# Side chain by side chain: a minibinder for cyclic pyranopterin monophosphate synthase

The target is cyclic pyranopterin monophosphate synthase.

Target sequence: MQPLRMIDVGDKPVTRRMARASGLIRAQPATIVRLAAGNLEKGDALTAAHFAGVMAAKQTSTLVPLCHPLPLDAVELALTICGPEYVSIEATVRATTRTGVEMEALCAVTAAALTIYDMCKSIDRTMSIESIRLEEKTGGIRGNFLRS

Starting binder sequence: SELAVILEMFDAVEARAGGLSFEGKLRLARTMASIASPHLNEDPSARDILRRRFLRLERVLNSDEPSNQGRRMTITTFKGPDGWNIRVRVSRV

Structure prediction before any mutation:
């Protein structure tokens, strides 16, 4: 059994890094109408989820305890209704650091998805977060990733 | 079918249009356009049905003039280089 440890990154080069993550939420068509209108009981869920995702990216090391705290250069989210029953979430994070930002992108998507879930749960008991996945990362010394 | 679901969504949007801010109405219109756009290219019958629903939606969203504050929406079905599409434009009255 190995003890928990945060990896020492002190000897790694500082490089420009990017990660892009996505999520998919399924909801009933009536819920999608309420999301688009911004008239849920708790307010405009798409706007709240966008803000929650940006905040979560900045606070990733408080959620994922072995991740290094990183200064971020940019956090971009897009929340898109992509069908009568679906919301797509995409987050892109950039930093100039010694380690990648894939966890920051994944945390942004996750927090945005949870915010939508929370704000819709009183009217849509069947909502599901169906995927959260890394789509792309660049700038690491071990090469790039792009999901096919 | 997904088209049938989309047509039911038009009914729900029209029923909820009263009392929305202009920004909420605009986001609804653009959402419906995004969801419906792929179906404009499936067949002419689906396109004609959707065109009529967007004309009705346009009338409904523009009918609450005080909340619109002198702004109107135009929702246009048109044929572009990549096939049929929907444009939502804002203008001032």
């Amino acid at each position: 059994m190995q003890p928990l440890r945060m990896i020492d990154v002190g000897d790694k080069p500082v490089t420009r890094r990017m990660a892009r993550a996505s999520g998919l939420i399924r909801a009933q068509p009536a819920t999608i109408v309420r999301l688009a209108a911004g008239n849920l009981e708790k307010g405009d869920a798409l706007t709240a989820a966008h803000f929650a995702g940006v905040m979560a990216a900045k606070q990733t090391s408080t959620l994922v305890p072995l991740c290094h705290p990183l200064p971020l250069d940019a956090v971009e989210l897009a929340l898109t209704i992509c069908g009568p029953e679906y919301v797509s979430i995409e987050a892109t994070v950039r930093a100039t650091t010694r380690t990648g930002v894939e966890m920051e992108a994944l945390c942004a998507v996750t927090a945005a998805a949870l915010t939508i879930y929370d704000m819709c749960k009183s009217i849509d008991r069947t909502m599901s977060i169906e995927s959260i996945r890394l789509e792309e990362k660049t700038g690491g010394i071990r090469g790039n990733f792009l999901r096919s | 079918s997904e088209l049938a679901v989309i047509l039911e969504m038009f009914d729900a949007v029209e029923a909820r249009a009263g009392g929305l801010s202009f920004e909420g109405k605009l986001r609804l219109a653009r959402t419906m356009a995004s969801i419906a756009s792929p179906h404009l290219n499936e067949d002419p019958s689906a396109r004609d049905i959707l065109r009529r629903r967007f004309l009705r939606l346009e009338r409904v969203l523009n009918s609450d003039e005080p909340s619109n504050q002198g702004r109107r929406m135009t929702i246009t079905t048109f044929k572009g280089p990549d096939g049929w599409n929907i444009r939502v434009r804002v203008s001032r009255v």

All structures and binding effects described here are computed rather than measured.

## I6V/L28F

Is binding gained or reduced with I6V/L28F?

Result: Greatly reduced, in the prediction. The template, meaning the best design so far, remains the starting sequence.

There, Ile6 in the binder's first helix rests on target Pro84, and Leu28 in its second helix lies against target Val33, Ala36 and Ala37. Valine shortens one side chain and phenylalanine enlarges the other. Either could spoil the fit, but the variant cannot be reliably placed on the target, so the cause stays open.

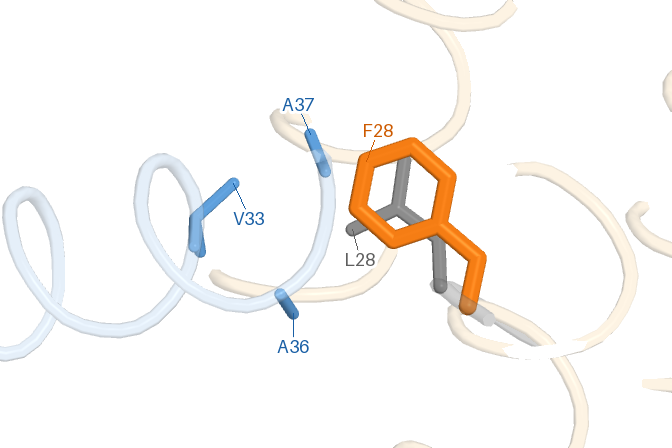
L28F beside target Val33, Ala36 and Ala37, with the old side chain gray, the new one orange and target residues blue. Only one of the repeated predictions is pictured each time, with dashes for its possible hydrogen bonds; a bond that most other predictions lack is treated as absent in the text.

## S34Y/I35V

Would the S34Y/I35V variant bind more weakly than the template, or more strongly?

Result: Far more weakly, the prediction suggests.

In the template's second helix, Ser34 only grazes target Ile81, while its neighbor Ile35 covers target Ile81, Gly83 and Pro84. No dependable complex emerges for the variant. Tyrosine may be too bulky, or valine too short to cover this nonpolar patch.

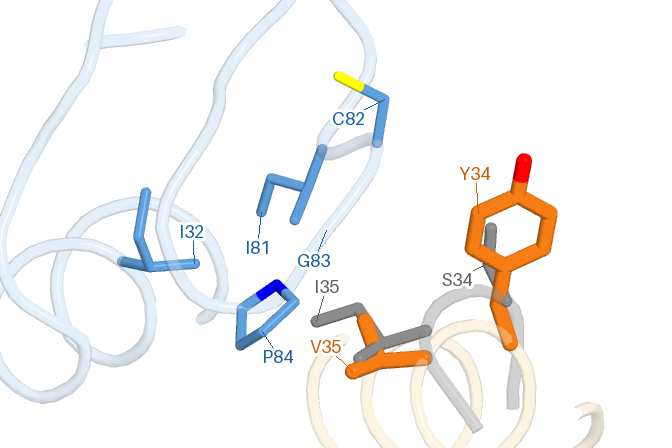
S34Y and I35V near target Ile32, Ile81, Gly83 and Pro84.

## R27H

Would R27H disrupt binding to the target?

Result: Yes, predicted binding is severely disrupted.

Binder Arg27, in the second helix, forms a salt bridge with target Asp44, hydrogen-bonds to the backbone of target Leu35 and Ala36, and leans on that same alanine. With histidine, the binder finds no convincing position. Shorter and mostly uncharged, histidine probably cannot replace arginine's reach, charge and spread of hydrogen-bond donors.

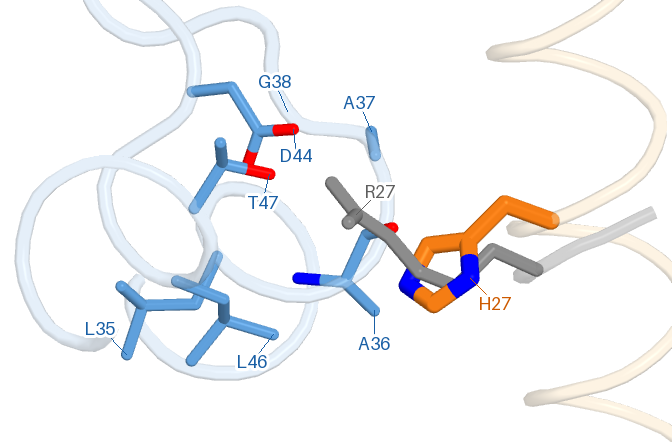
R27H with target Leu35, Ala36, Asp44 and their neighbors.

## R16I

I need a binder at least as good as the template. Does R16I clear that bar?

Result: Yes, it is predicted to surpass it by a wide margin, and it becomes the template.

Arg16, in the binder's first helix, lies against target Arg34, putting two positive charges close together. Isoleucine still touches Arg34 and also meets target Val33 and Asn39. The gain plausibly comes from trading repulsion for nonpolar packing. Elsewhere, binder Val5 picks up target Glu85, and binder Leu28 lets go of target Ala36.

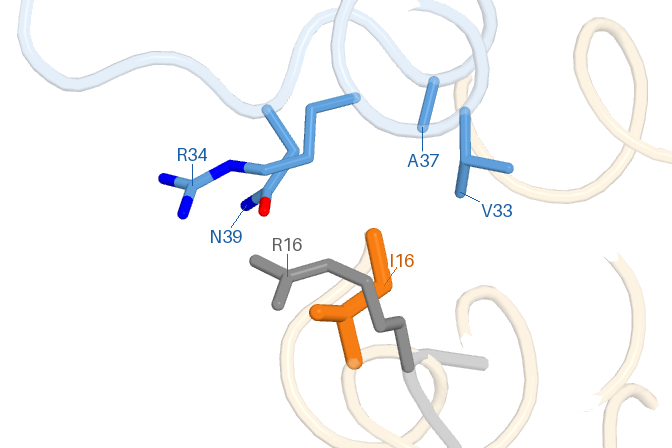
R16I among target Val33, Arg34, Ala37 and Asn39.

## I16L/L20E

Quick sanity check on I16L/L20E: gain, loss, or wash?

Result: A predicted loss.

Binder Leu16 only skims the surface that isoleucine sits firmly against. In the binder loop after the first helix, Glu20 adds a hydrogen bond to target Asn39 but gives up leucine's contact with target Ala37. Binder Leu28 also shifts from target Val33 to Ala36. The new hydrogen bond apparently does not repay the looser packing, though either substitution could be responsible.

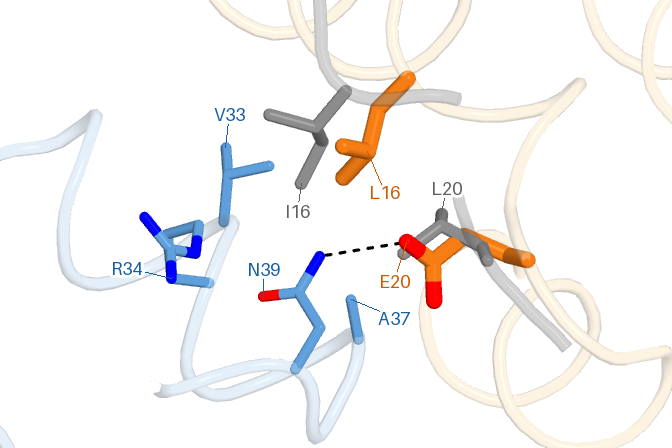
I16L and L20E facing target Val33, Arg34, Ala37 and Asn39.

## I6R/T31L

After I6R/T31L, does the binder hold the target more or less tightly?

Result: Much less tightly, according to the model.

Binder Arg6 touches target Pro84, as isoleucine does. In the second helix, Thr31 spans target Ala36 and Ile81, whereas Leu31 keeps only Ile81. Among other shifts, binder Arg27 loses its hydrogen bond to target Leu35, and binder Glu2 and Val5 leave target Pro84 and Pro29, respectively. The larger leucine may nudge the helices out of place, but the added charge could matter too.

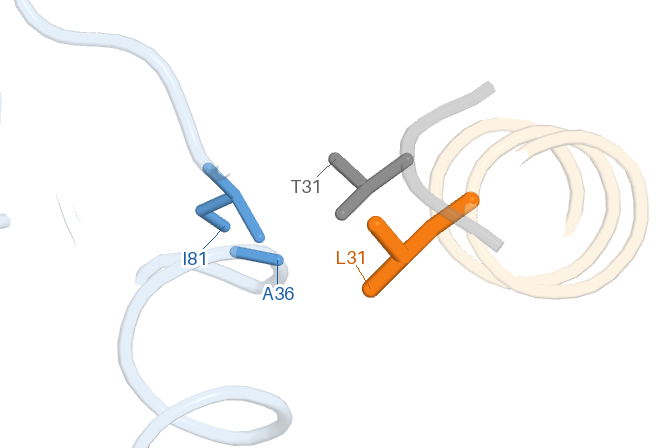
T31L next to target Ala36 and Ile81.

## G19F/R27V

Is binding gained or reduced with G19F/R27V?

Result: Predicted binding is sharply reduced.

The binder settles in a different orientation, with its Val27 against target Pro29 and Pro84, away from arginine's polar partners. At the end of the first helix, Gly19 brushes target Asn39 in the template, but Phe19 finds no lasting contact. Losing the arginine is a likely cause, given that R27H alone is so costly.

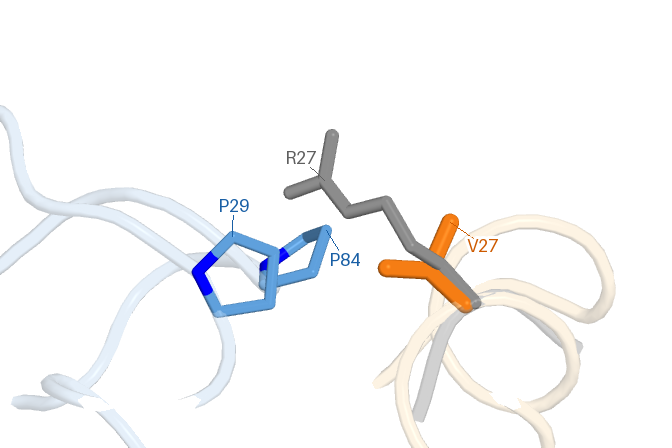
R27V with target Pro29 and Pro84, the template overlaid on the variant's pose.

## V5W/M9F

Would the V5W/M9F variant bind more weakly than the template, or more strongly?

Result: More weakly, going by the prediction.

Both positions lie in the binder's first helix. Val5 contacts target Pro29, Pro84 and Glu85, while Trp5 lies over target Cys82, Gly83 and Pro84. Phe9 retains methionine's contacts with target Ile32 and Val33 but exchanges both prolines for Ile81. Binder Glu2 and Ile6 also lose target Pro84, suggesting that the rigid rings change how the helix sits.

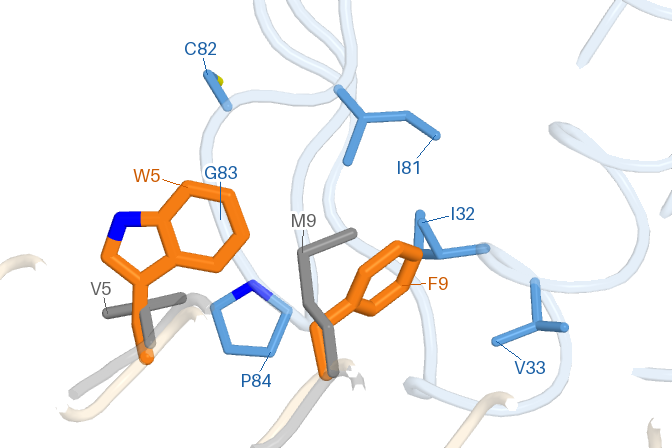
V5W and M9F near target Ile32, Val33 and Ile81 through Pro84, the template overlaid on the variant's pose.

## E2M/M9W

Would E2M/M9W disrupt binding to the target?

Result: Yes, modelled binding is badly disrupted.

Near the start of the first helix, Met2 touches target Pro84 just as glutamate does. Binder Trp9 keeps all of Met9's partners, adds target Ile81 and hydrogen-bonds to the backbone of target Pro29. Binder Ile35 gains target Cys82, while binder Ile6 loses target Pro84. These contacts do not explain so large a drop.

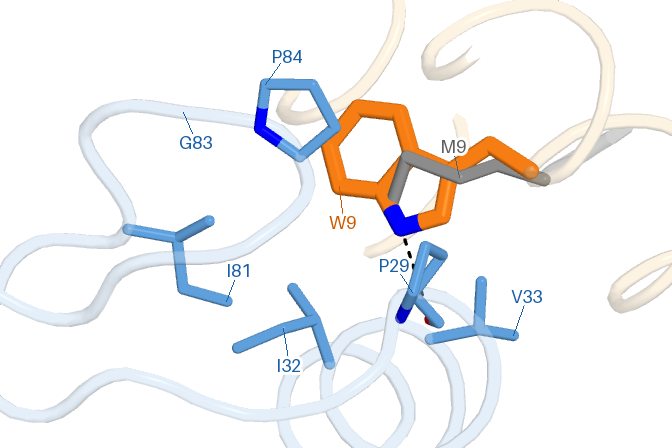
M9W among target Pro29, Ile32, Val33, Ile81 and Pro84.

## T76E

I need a binder at least as good as the template. Does T76E clear that bar?

Result: Yes, it roughly matches it in predicted binding, though it is not carried forward.

Position 76 is on the binder's first strand, where neither threonine nor glutamate makes sustained contact with the target. That is presumably why the extra charge matters little.

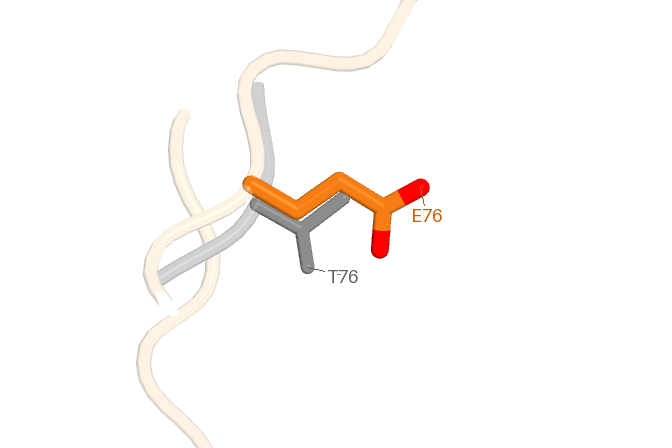
T76E, with no target residue near enough to show.

## I6S/L20F

Quick sanity check on I6S/L20F: gain, loss, or wash?

Result: A large predicted loss.

In the template, Ile6 meets target Pro84, and the loop residue Leu20 meets target Ala37 and Asn39. Small, polar serine offers proline little nonpolar surface, and phenylalanine may fit poorly where leucine sits. Both ideas are tentative, since the variant yields no trustworthy bound structure.

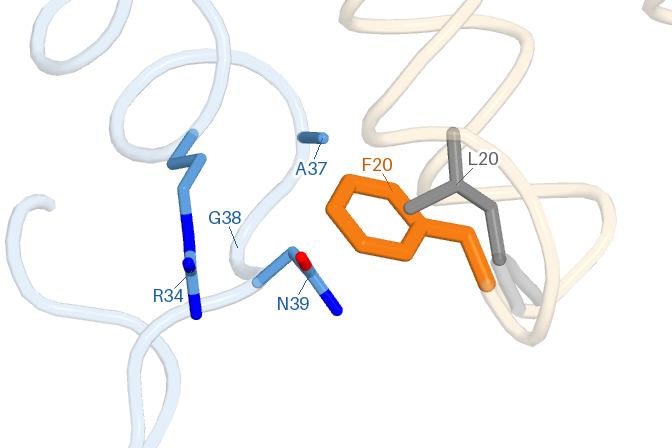
L20F near target Arg34, Ala37, Gly38 and Asn39, the variant overlaid on the template's pose.

## G24L

After G24L, does the binder hold the target more or less tightly?

Result: Far less tightly, the model indicates.

Gly24, in the binder's second helix, sits just within reach of target Ala36 and Ala37. Leucine makes firmer contact with Ala37, but binder Leu20 loses both target Ala37 and Asn39, and binder Ile16 loses Asn39 too. Although binder Glu8 and Leu28 gain contacts, the added side chain seems to act as a wedge that lifts the neighboring loop away.

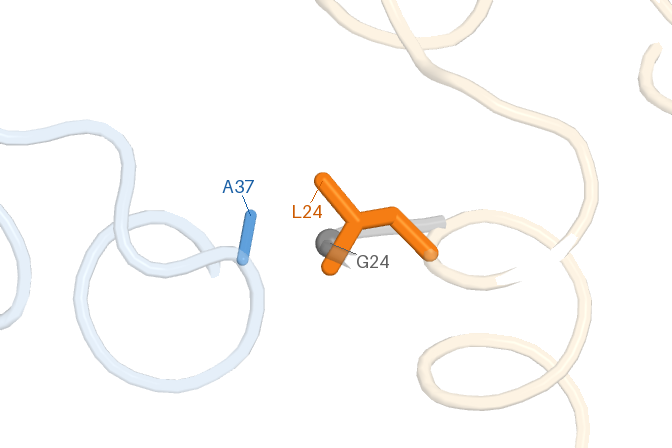
G24L beside target Ala37.

## E2R/A12L

Is binding gained or reduced with E2R/A12L?

Result: Neither; predicted binding is about the same, and the template stays.

Both first-helix positions keep their partners: Arg2 touches target Pro84, and Leu12 touches target Ala30 and Val33. Binder Val5, Ile6 and Ile16 shed some contact, while binder Leu28 regains target Ala36. The charge reversal and extra bulk appear tolerated, unless their effects cancel.

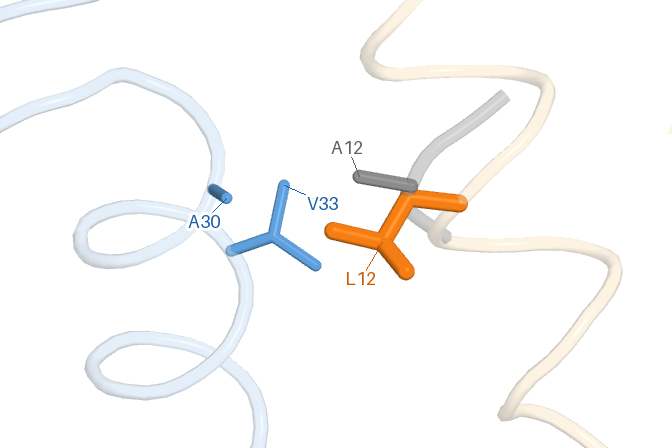
A12L alongside target Ala30 and Val33.

## V5M/G19E

Would the V5M/G19E variant bind more weakly than the template, or more strongly?

Result: More strongly, by prediction. Both substitutions join R16I in the template.

Binder Met5 keeps valine's contacts with target Pro29, Pro84 and Glu85. Binder Glu19 forms a salt bridge with target Arg34, which glycine cannot do. Binder Glu8 also reaches target Pro29, while binder Ile16, Arg27 and Ile35 give up some packing. The new charge pair is an appealing explanation, but neither substitution is tested alone.

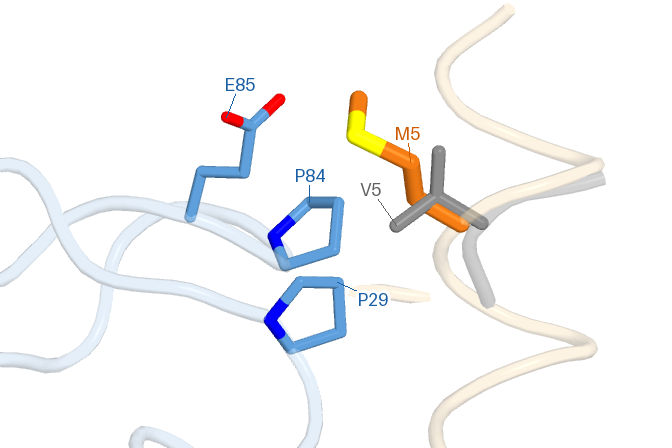
V5M with target Pro29, Pro84 and Glu85.

## M5K/V13A

Would M5K/V13A disrupt binding to the target?

Result: No, it enhances predicted binding, and this variant becomes the template.

Binder Lys5 preserves the packing against target Pro29, Pro84 and Glu85 and adds a salt bridge to that glutamate. Lysine suits such a spot, having a long hydrocarbon stem and a charged tip. Further along the first helix, Ala13 retains only a trace of valine's contact with target Val33. The salt bridge may drive the gain, though the smaller alanine could contribute.

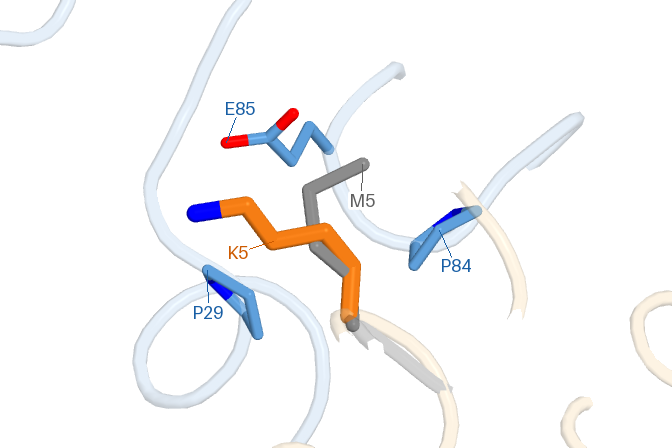
M5K with target Pro29, Pro84 and Glu85.

## M9I/R27M

I need a binder at least as good as the template. Does M9I/R27M clear that bar?

Result: No, it is predicted to fall far short.

Binder Ile9 still contacts target Pro29, Ile32, Val33 and Pro84. Binder Met27, however, hardly reaches target Ala36 and offers neither arginine's salt bridge nor its backbone hydrogen bonds. Binder Leu28 also loses target Ala37. The missing polar interactions are the likelier cause, suggesting that length alone cannot replace arginine.

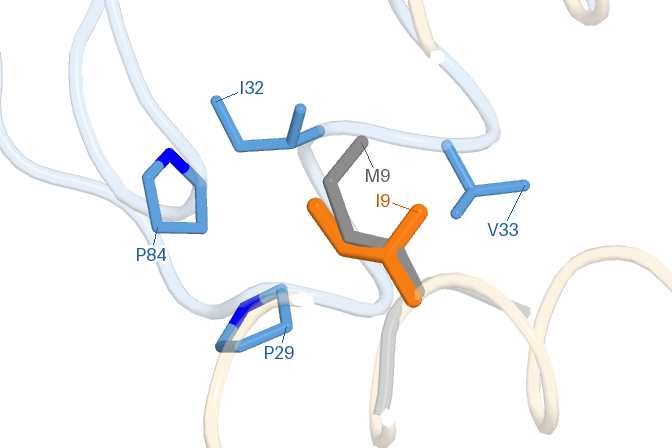
M9I among target Pro29, Ile32, Val33 and Pro84.

## A13L/R27V

Quick sanity check on A13L/R27V: gain, loss, or wash?

Result: A heavy loss in computed binding.

Despite its size, binder Leu13 makes only glancing contact with target Val33, like alanine. Binder Val27 abandons the bonds to target Leu35, Ala36 and Asp44. Binder Leu28 picks up target Ala36, but binder Leu20, Thr31 and Ile35 all lose packing. Removing the arginine again looks like the main problem.

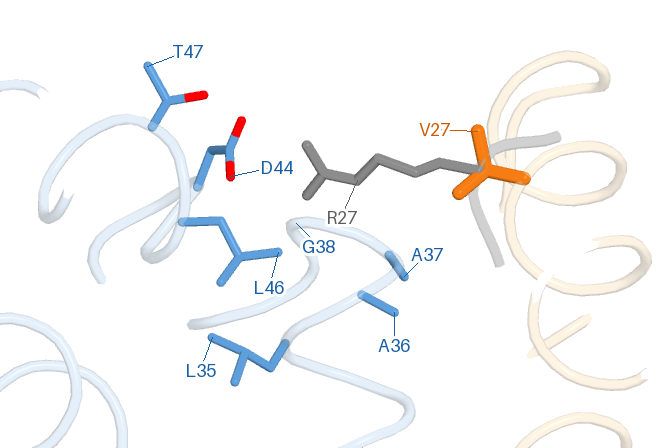
R27V with target Leu35, Ala36, Asp44 and their neighbors.

## The final design: V5K/V13A/R16I/G19E

The best design overall is the M5K/V13A variant, which also inherits R16I and G19E. It is predicted to bind far better than the starting sequence, and its interface is modelled with confidence.

Final binder sequence: SELAKILEMFDAAEAIAGELSFEGKLRLARTMASIASPHLNEDPSARDILRRRFLRLERVLNSDEPSNQGRRMTITTFKGPDGWNIRVRVSRV

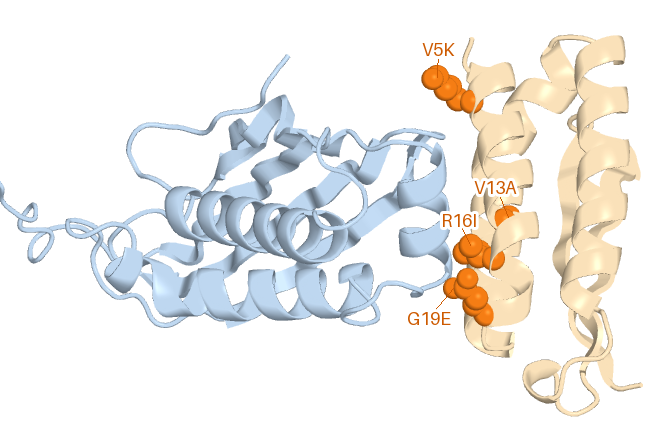
The final complex, with the target pale blue, the binder pale orange and side chains that differ from the start shown as orange spheres.

## What this target wants from a binder

The predictions favor two helices presenting moderately sized side chains to a largely nonpolar surface. Binder Met9 lies among target Pro29, Ile32, Val33 and Pro84, flanked by binder Ile6 and Ala12. Binder Leu20, Leu28, Thr31 and Ile35 extend the coverage over target Ala36, Ala37 and Ile81.

Around that patch, they favor complementary charges. The clearest case is binder Arg27, which engages target Asp44 and the backbone of target Leu35 and Ala36; every variant lacking it fares far worse. Near target Arg34, isoleucine is strongly preferred to arginine at binder position 16. Binder Glu19 and Lys5 pair with target Arg34 and Glu85, respectively, although each arrives alongside another substitution.

The predictions argue against a positive charge beside target Arg34 and against bulk at binder Gly24. Aromatic rings at binder positions 5, 9, 19, 20, 28 and 34 appear only in poorer variants, as do shorter side chains at 6 and 35, though all come from paired substitutions. Binder positions 2, 12 and 76 look more forgiving. Overall, the modelled target favors a close, mostly aliphatic fit with well-placed charges over larger side chains that simply touch more of it.